Biochemist: What is the target, and what does the starting design look like?

Structural biologist: The target is a DNA-binding transcriptional regulator of the HxlR family, from Hyphomicrobiales, possibly just one domain of it. The binder is a 94-residue helical minibinder. All structures and binding outcomes here are computed, and none is measured.

Biochemist: The target sequence is: MGTMKDHWDGNPASCPVGLAINTIGGRWKLHILRTLVLDGPQRYNRLLESVEGISAKELTRNLRQLESAGLVGSITIDLGNAYDLTGLGRQIEGPFRALGIFGAALAHERRARRS

The starting binder is: SQEEIEDRIDDIISFLYSKGDDLVDKAEKASDDKKKIIVAAAKAFYEAGKKFFKLRMALDEGDSDAAAEFLSLGLNALQYIKEKGYGELLEDDQ

Structure prediction before any mutation:
Amino acid sequence: MGTMKDHWDGNPASCPVGLAINTIGGRWKLHILRTLVLDGPQRYNRLLESVEGISAKELTRNLRQLESAGLVGSITIDLGNAYDLTGLGRQIEGPFRALGIFGAALAHERRARRS
Amino acid sequence: SQEEIEDRIDDIISFLYSKGDDLVDKAEKASDDKKKIIVAAAKAFYEAGKKFFKLRMALDEGDSDAAAEFLSLGLNALQYIKEKGYGELLEDDQ
């Protein structure tokens, strides 16, 4: 995985981190993606149950945006329709690991400030 | 307003997908005699949902020609569900 410094020519219009933020940012998209990473393909009602606090309207809107971005697609499983990560979508696993490392650092700092 | 129309379309999509899933659950429990029509109903709900889903994608992209096409297809898909009586299969247990 290249860093922004390795591939970025300094032009703001070509910033890879900015593209990622604009594509997967917001309240719900990372939670949807994480659910699909952890649980595999999920039918609509299962996603609605699994992403705590999301409304049906919000789930539909965010699935549409993730599909438009090429990160999620629908497939037929047995009798029903399910959502799954595309090959590009599965590349989110690396960023999730990096976010986990950062989150651990944040949690450590938060504990230090409370004591 | 356009936001109100878009919200209504998203509600329709959510309903159609959720009820498609409910019909699949019902088909899995159904006798072999009834399973075929419940599966057909589930597919009709999913297909209608997909048309409205693509309508929203077209609206998001500003593609008014595609939006008009998918609106017509979505309305036709809803009419098909009505004509086949598939909405009646959503009622609990008989």

How do they sit together?

Structural biologist: The binder's first helix runs from the target's K57, T60, R61 and R64, past Y44 and N45, to R43, with aspartates meeting the basic side chains. Its second helix touches the target's L79, G80 and N81 at one end and the helix bearing R64 at the other. This design is our first incumbent, the one to beat.

Biochemist: The first step changes the binder's E to M at position 28 and R to L at position 56. Does that enhance binding?

Structural biologist: No, predicted binding is essentially unaltered, so the incumbent stays. Position 28 only grazes the target with either side chain. L56 still rests on the target's R64 and removes a close pairing of positive charges, but that brings no evident gain.

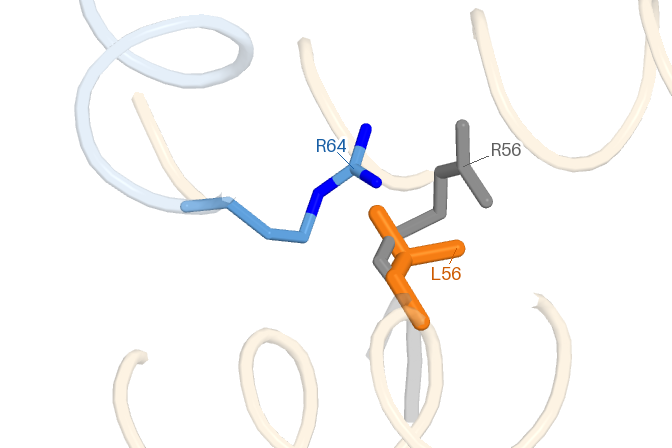
R to L at position 56 beside the target's R64, with the old side chain gray, the new one orange and target residues blue. These views use one predicted model apiece and draw its polar contacts as dashes; only those that persist from model to model count as bonds in the text.

Biochemist: Do Y to T at position 17 and D to E at position 21 push affinity up or down?

Structural biologist: Far down, in the prediction, and the binder has no reliable placement. In the incumbent, Y17 lies against the target's Y44, while D21 hydrogen-bonds to the backbone of the target's Y44 and N45. Shrinking the first or lengthening the second could be responsible.

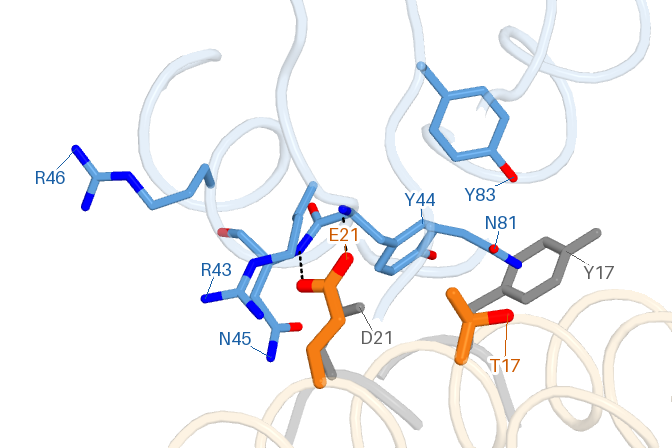
Y to T at position 17 and D to E at position 21, with the target's R43, Y44 and N45.

Biochemist: Frankly, is D to E at position 21 bad news alongside E to V at position 28?

Structural biologist: Yes, predicted binding suffers badly, again without a trustworthy pose. The binder's E28 hardly touches the target, so I suspect the mutation shared with the previous step. Backbone hydrogen bonds need precise geometry, and glutamate's extra carbon may overshoot.

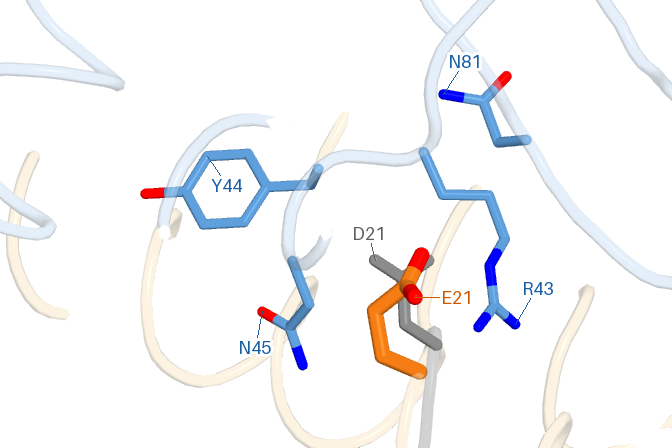
D to E at position 21, with the target's R43, Y44, N45 and N81.

Biochemist: Does V to W at position 24, with Y to T at position 46, enhance binding?

Structural biologist: No, it reduces predicted binding. W24 keeps valine's contacts with the target's L79 and G80 but loses R43, and T46 reaches the target's N81 but no longer G80. The binder's V39 also leaves L79. Despite new contacts from the binder's K50 and M57, this corner probably fits less well.

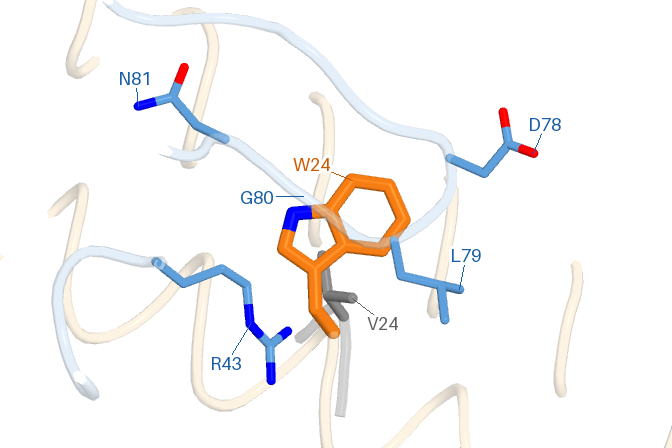
V to W at position 24, with the target's R43, L79 and G80.

Biochemist: What is your opinion of D to E at position 10 with I to V at position 13: up or down?

Structural biologist: Neither direction, the model suggests, so we keep the incumbent. E10 retains the salt bridge to the target's R64 and trades the one to R61 for packing and a backbone hydrogen bond. V13 touches the target's T60 as isoleucine does.

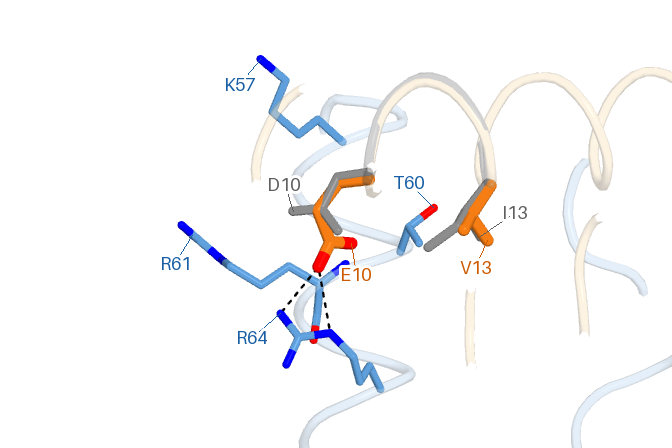
D to E at position 10 and I to V at position 13, with the target's K57, T60, R61 and R64.

Biochemist: Are M to K at position 57 and E to D at position 61 bad news?

Structural biologist: No, the predicted news is neutral, and neither is kept. The binder's M57 lies against the target's R64 and S68, whereas lysine merely brushes S68, so that packing seems dispensable. Binder position 61 makes no lasting contact either way.

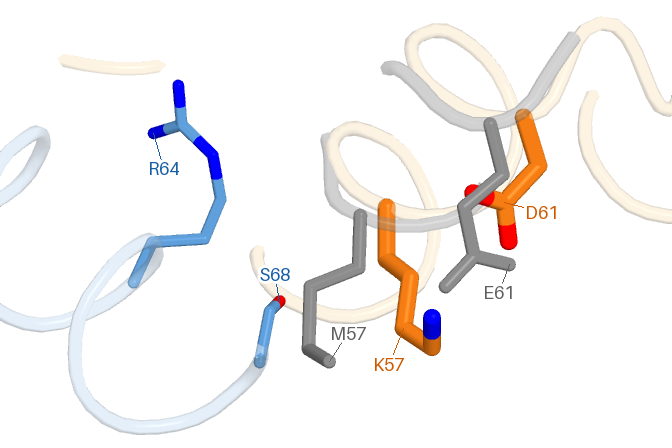
M to K at position 57 and E to D at position 61, with the target's R64 and S68.

Biochemist: Is binding enhanced by D to E at position 7 and Y to W at position 46?

Structural biologist: No, the model has it weaker. The acid at 7 switches its salt bridge from the target's R61 to K57. W46 covers the target's G80 and N81 as tyrosine does, while the binder's D21 shifts its packing from R43 to Y44. The bulkier ring may be nudging its neighbors.

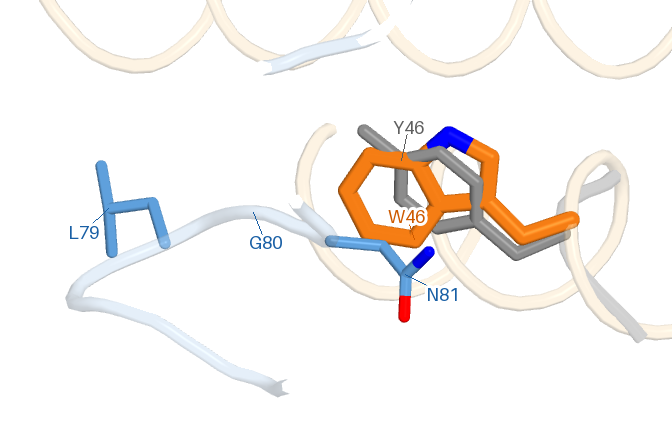
Y to W at position 46, with the target's L79, G80 and N81.

Biochemist: And D to E at position 7 with Y to F at position 46, up or down?

Structural biologist: Down, by prediction. E7 makes the same switch, and F46 still meets the target's G80 and N81, but the binder's V24 loses G80. Tyrosine's hydroxyl may matter, or E7 may be the problem in both steps.

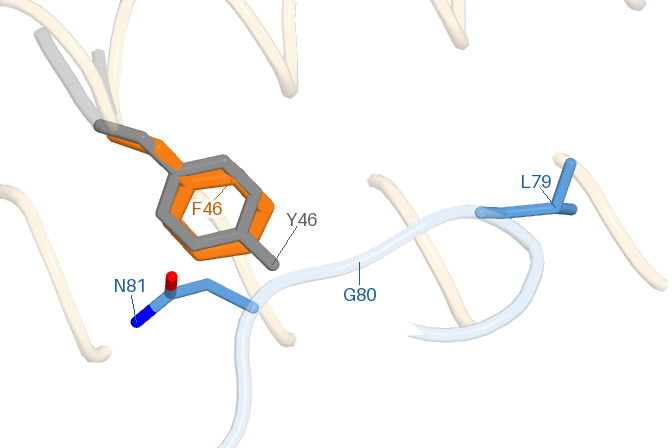
Y to F at position 46, with the target's L79, G80 and N81.

Biochemist: Bluntly, does binding suffer from R to L at position 56 plus M to F at position 57?

Structural biologist: Yes, it is predicted to suffer, and the pose becomes uncertain. Both original side chains lean on the target's R64. L56 is tolerated in the first step, so I infer that a rigid ring at 57 suits this polar surface poorly, at least beside leucine.

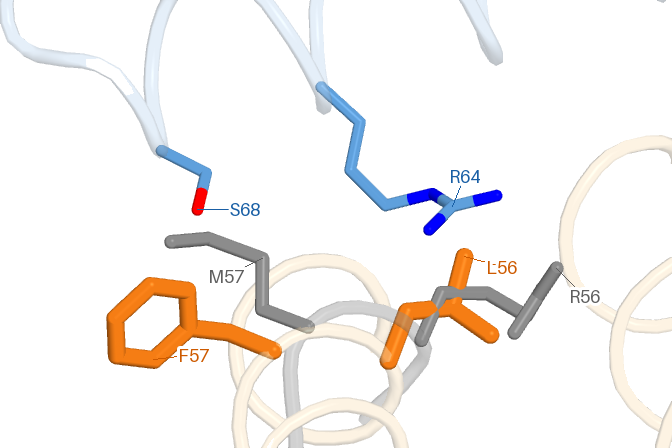
R to L at position 56 and M to F at position 57, with the target's R64 and S68.

Biochemist: Does D to N at position 25, with Y to F at position 46, improve binding?

Structural biologist: No, predicted binding falls steeply, with no dependable pose. Asparagine lacks the charge for D25's salt bridge to the target's R43. The earlier F46 variant loses less, which suggests that this charge matters, though the mutation is not isolated.

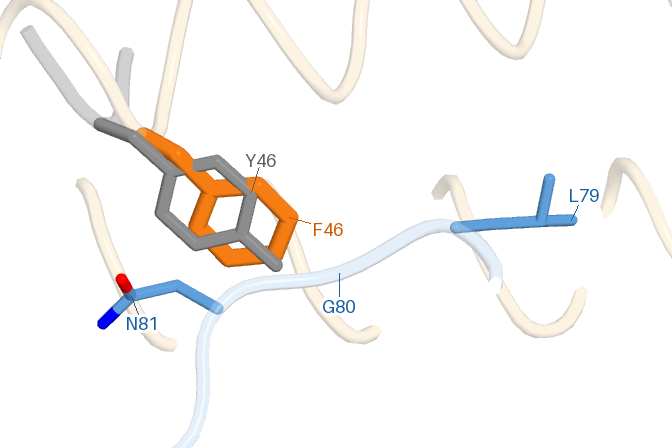
Y to F at position 46, with the target's L79, G80 and N81.

Biochemist: Which way does affinity go with D to E at position 11 and I to V at position 13?

Structural biologist: Neither way, as modelled, and the incumbent holds. E11 gives up the salt bridge and only skims the target's K57, while V13 stays on the target's T60. That bridge appears optional, perhaps because it is exposed to water.

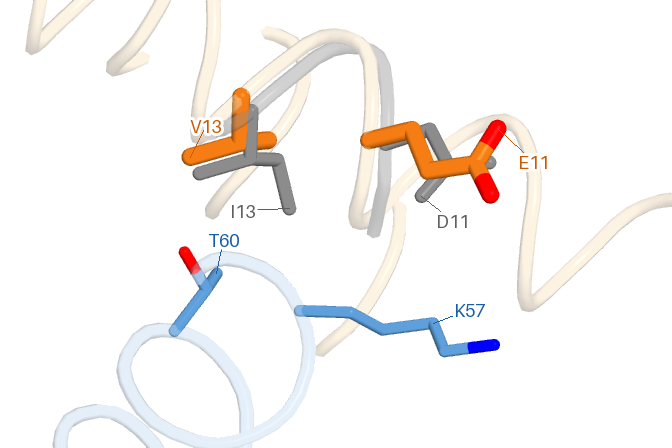
D to E at position 11 and I to V at position 13, with the target's K57 and T60.

Biochemist: Is it bad news to change F to M at position 53 and M to Q at position 57?

Structural biologist: No, very good news: predicted binding rises sharply, and this becomes the incumbent. F53 contacts the target's L63, R64 and E67, whereas M53 lies on T60 and R64. Q57 keeps methionine's contact with R64 but not with S68. Flexible methionine and polar glutamine may settle more easily against this charged helix, but I cannot divide the credit.

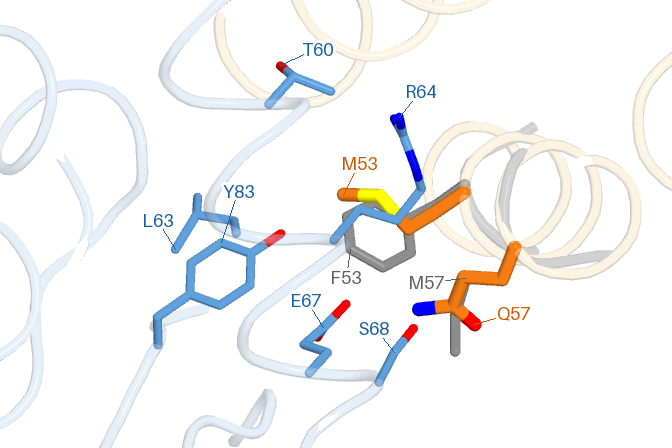
F to M at position 53 and M to Q at position 57, with the target's T60, L63, R64, E67 and S68.

Biochemist: On that background, do E to L at position 6 and L to V at position 78 enhance binding?

Structural biologist: No, they reduce it in the model. Neither position touches the target steadily, before or after, so the contacts offer no explanation.

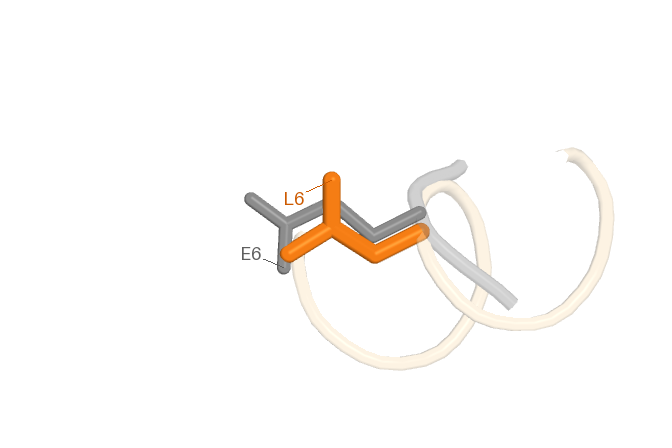
E to L at position 6, with no target residue near enough to draw.

Biochemist: How do you read L to A at position 71 and Q to N at position 94, up or down?

Structural biologist: Neither, it seems from the prediction, so both are dropped. They sit in the binder's third helix and its tail, and make no persistent target contact with old or new side chains.

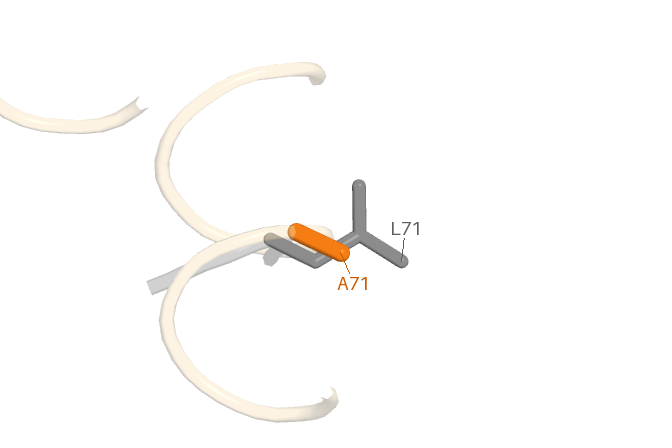
L to A at position 71, with no target residue near enough to draw.

Biochemist: Frankly, are Y to L at position 17 and R to A at position 56 bad for binding?

Structural biologist: No, predicted binding rises, and both join the incumbent. L17 takes over the packing on the target's Y44. A56 touches the target's R64 without bringing a like charge. The binder's E6 gains a salt bridge to R64 and its D10 packs on the target's T60 and R61, although M53 leaves T60. Since L56 brings no gain earlier, charge removal may not be the whole story; alanine's small size or L17 could contribute.

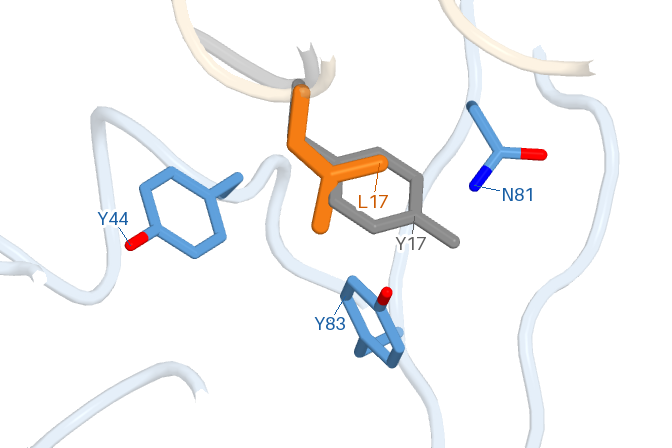
Y to L at position 17, with the target's Y44, N81 and Y83.

Biochemist: Do F to Y at position 15 and I to L at position 38 strengthen binding?

Structural biologist: No, computed binding is about unchanged, and the incumbent stands. Neither position holds a target contact. The binder's D7 loses its salt bridge to the target's K57, and Q57 its packing on R64, at no apparent cost.

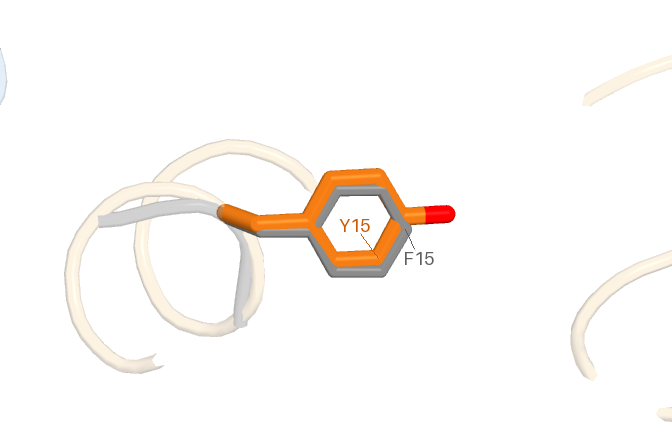
F to Y at position 15, with no target residue near enough to draw.

Biochemist: Would D to E at position 11 and S to A at position 14 move affinity up or down?

Structural biologist: Neither direction is predicted, so they are not carried forward. E11 touches the target's K57 without a salt bridge. A14 still packs on the target's A56 but loses serine's hydrogen bonds to Y44, T60 and the A56 backbone. Being small may count for more here than having a hydroxyl.

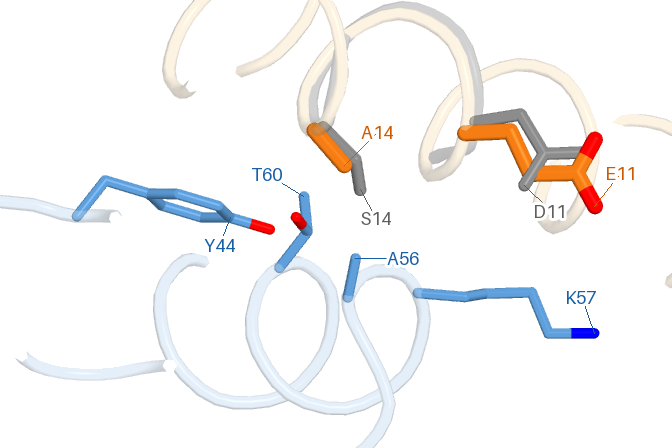
D to E at position 11 and S to A at position 14, with the target's Y44, A56, K57 and T60.

Biochemist: Is I to N at position 13, with Y to Q at position 46, bad news?

Structural biologist: Yes, modelled binding suffers. N13 stays on the target's T60, and Q46 keeps G80 and N81, adding a hydrogen bond to the N81 backbone. The binder's D21 gains a salt bridge to the target's R43, while S14 loses its hydrogen bonds. Alanine manages without those, so I suspect instead the poorer hydrophobic packing of two amides.

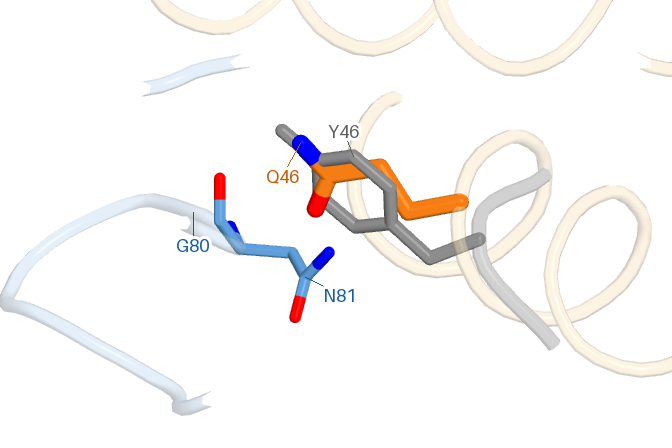
Y to Q at position 46, with the target's G80 and N81.

Biochemist: Do I to F at position 13 and E to I at position 28 enhance binding?

Structural biologist: No, they reduce predicted binding. F13 reaches the target's Y44 as well as T60, but the binder's S14 shifts from the target's A56 toward Y44, and D10 stops packing on R61. In this incumbent E28 forms a salt bridge with the target's R43, which isoleucine cannot. Either crowding or the lost charge could explain it.

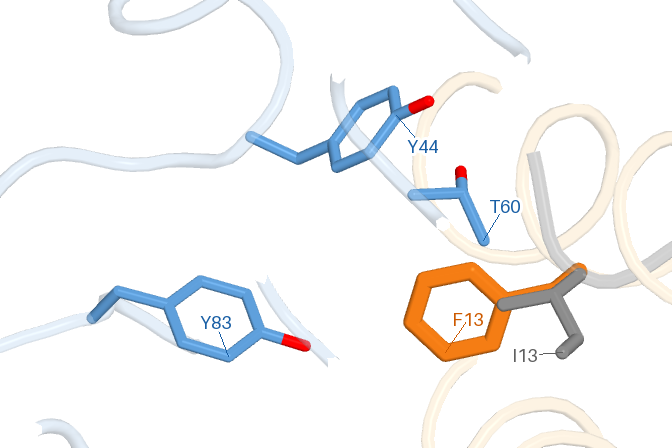
I to F at position 13, with the target's Y44, T60 and Y83.

Biochemist: Which design comes out best overall?

Structural biologist: The incumbent, with Y to L at position 17, F to M at position 53, R to A at position 56 and M to Q at position 57. It is predicted to bind far better than the start, with a confidently modelled interface in which Q57 hydrogen-bonds to the target's E67, S68 and R64 backbone.

Its sequence is: SQEEIEDRIDDIISFLLSKGDDLVDKAEKASDDKKKIIVAAAKAFYEAGKKFMKLAQALDEGDSDAAAEFLSLGLNALQYIKEKGYGELLEDDQ

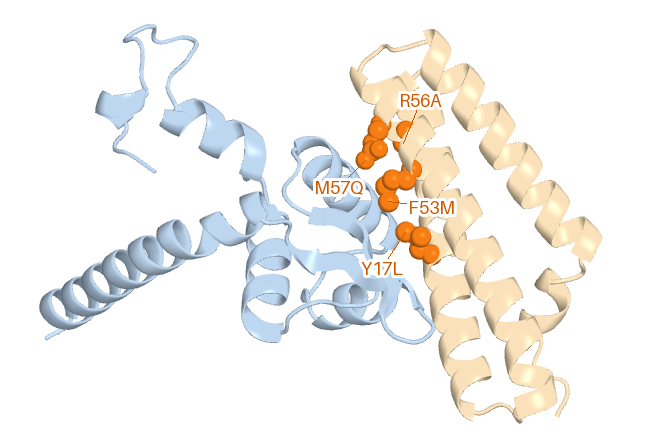
The final complex, with the target pale blue, the binder pale orange and side chains that differ from the start as orange spheres.

Biochemist: So what does this target want from a binder?

Structural biologist: The predictions favor acids facing its basic residues: the binder's E6, D10 and D60 at R64, D7 at K57, and D25 and E28 at R43. They favor short D21 against the target's Y44 and N45 backbone, with S18 and D22 bonding to N45. For packing, they favor isoleucine or valine at 13, a small residue at 14, leucine at 17, and V24, V39 and Y46 around the target's L79 to N81. Beside the target's R64, they prefer uncharged M53, A56 and Q57. Binder positions 10 and 11 accept either acid.

Most of these mutations come in pairs, so individual blame is uncertain. Still, the predictions argue against glutamate at 21 and perhaps at 7, removing the charge at 25, replacing Y46, a polar residue at 13, and bulky rings at 13, 24 or 57.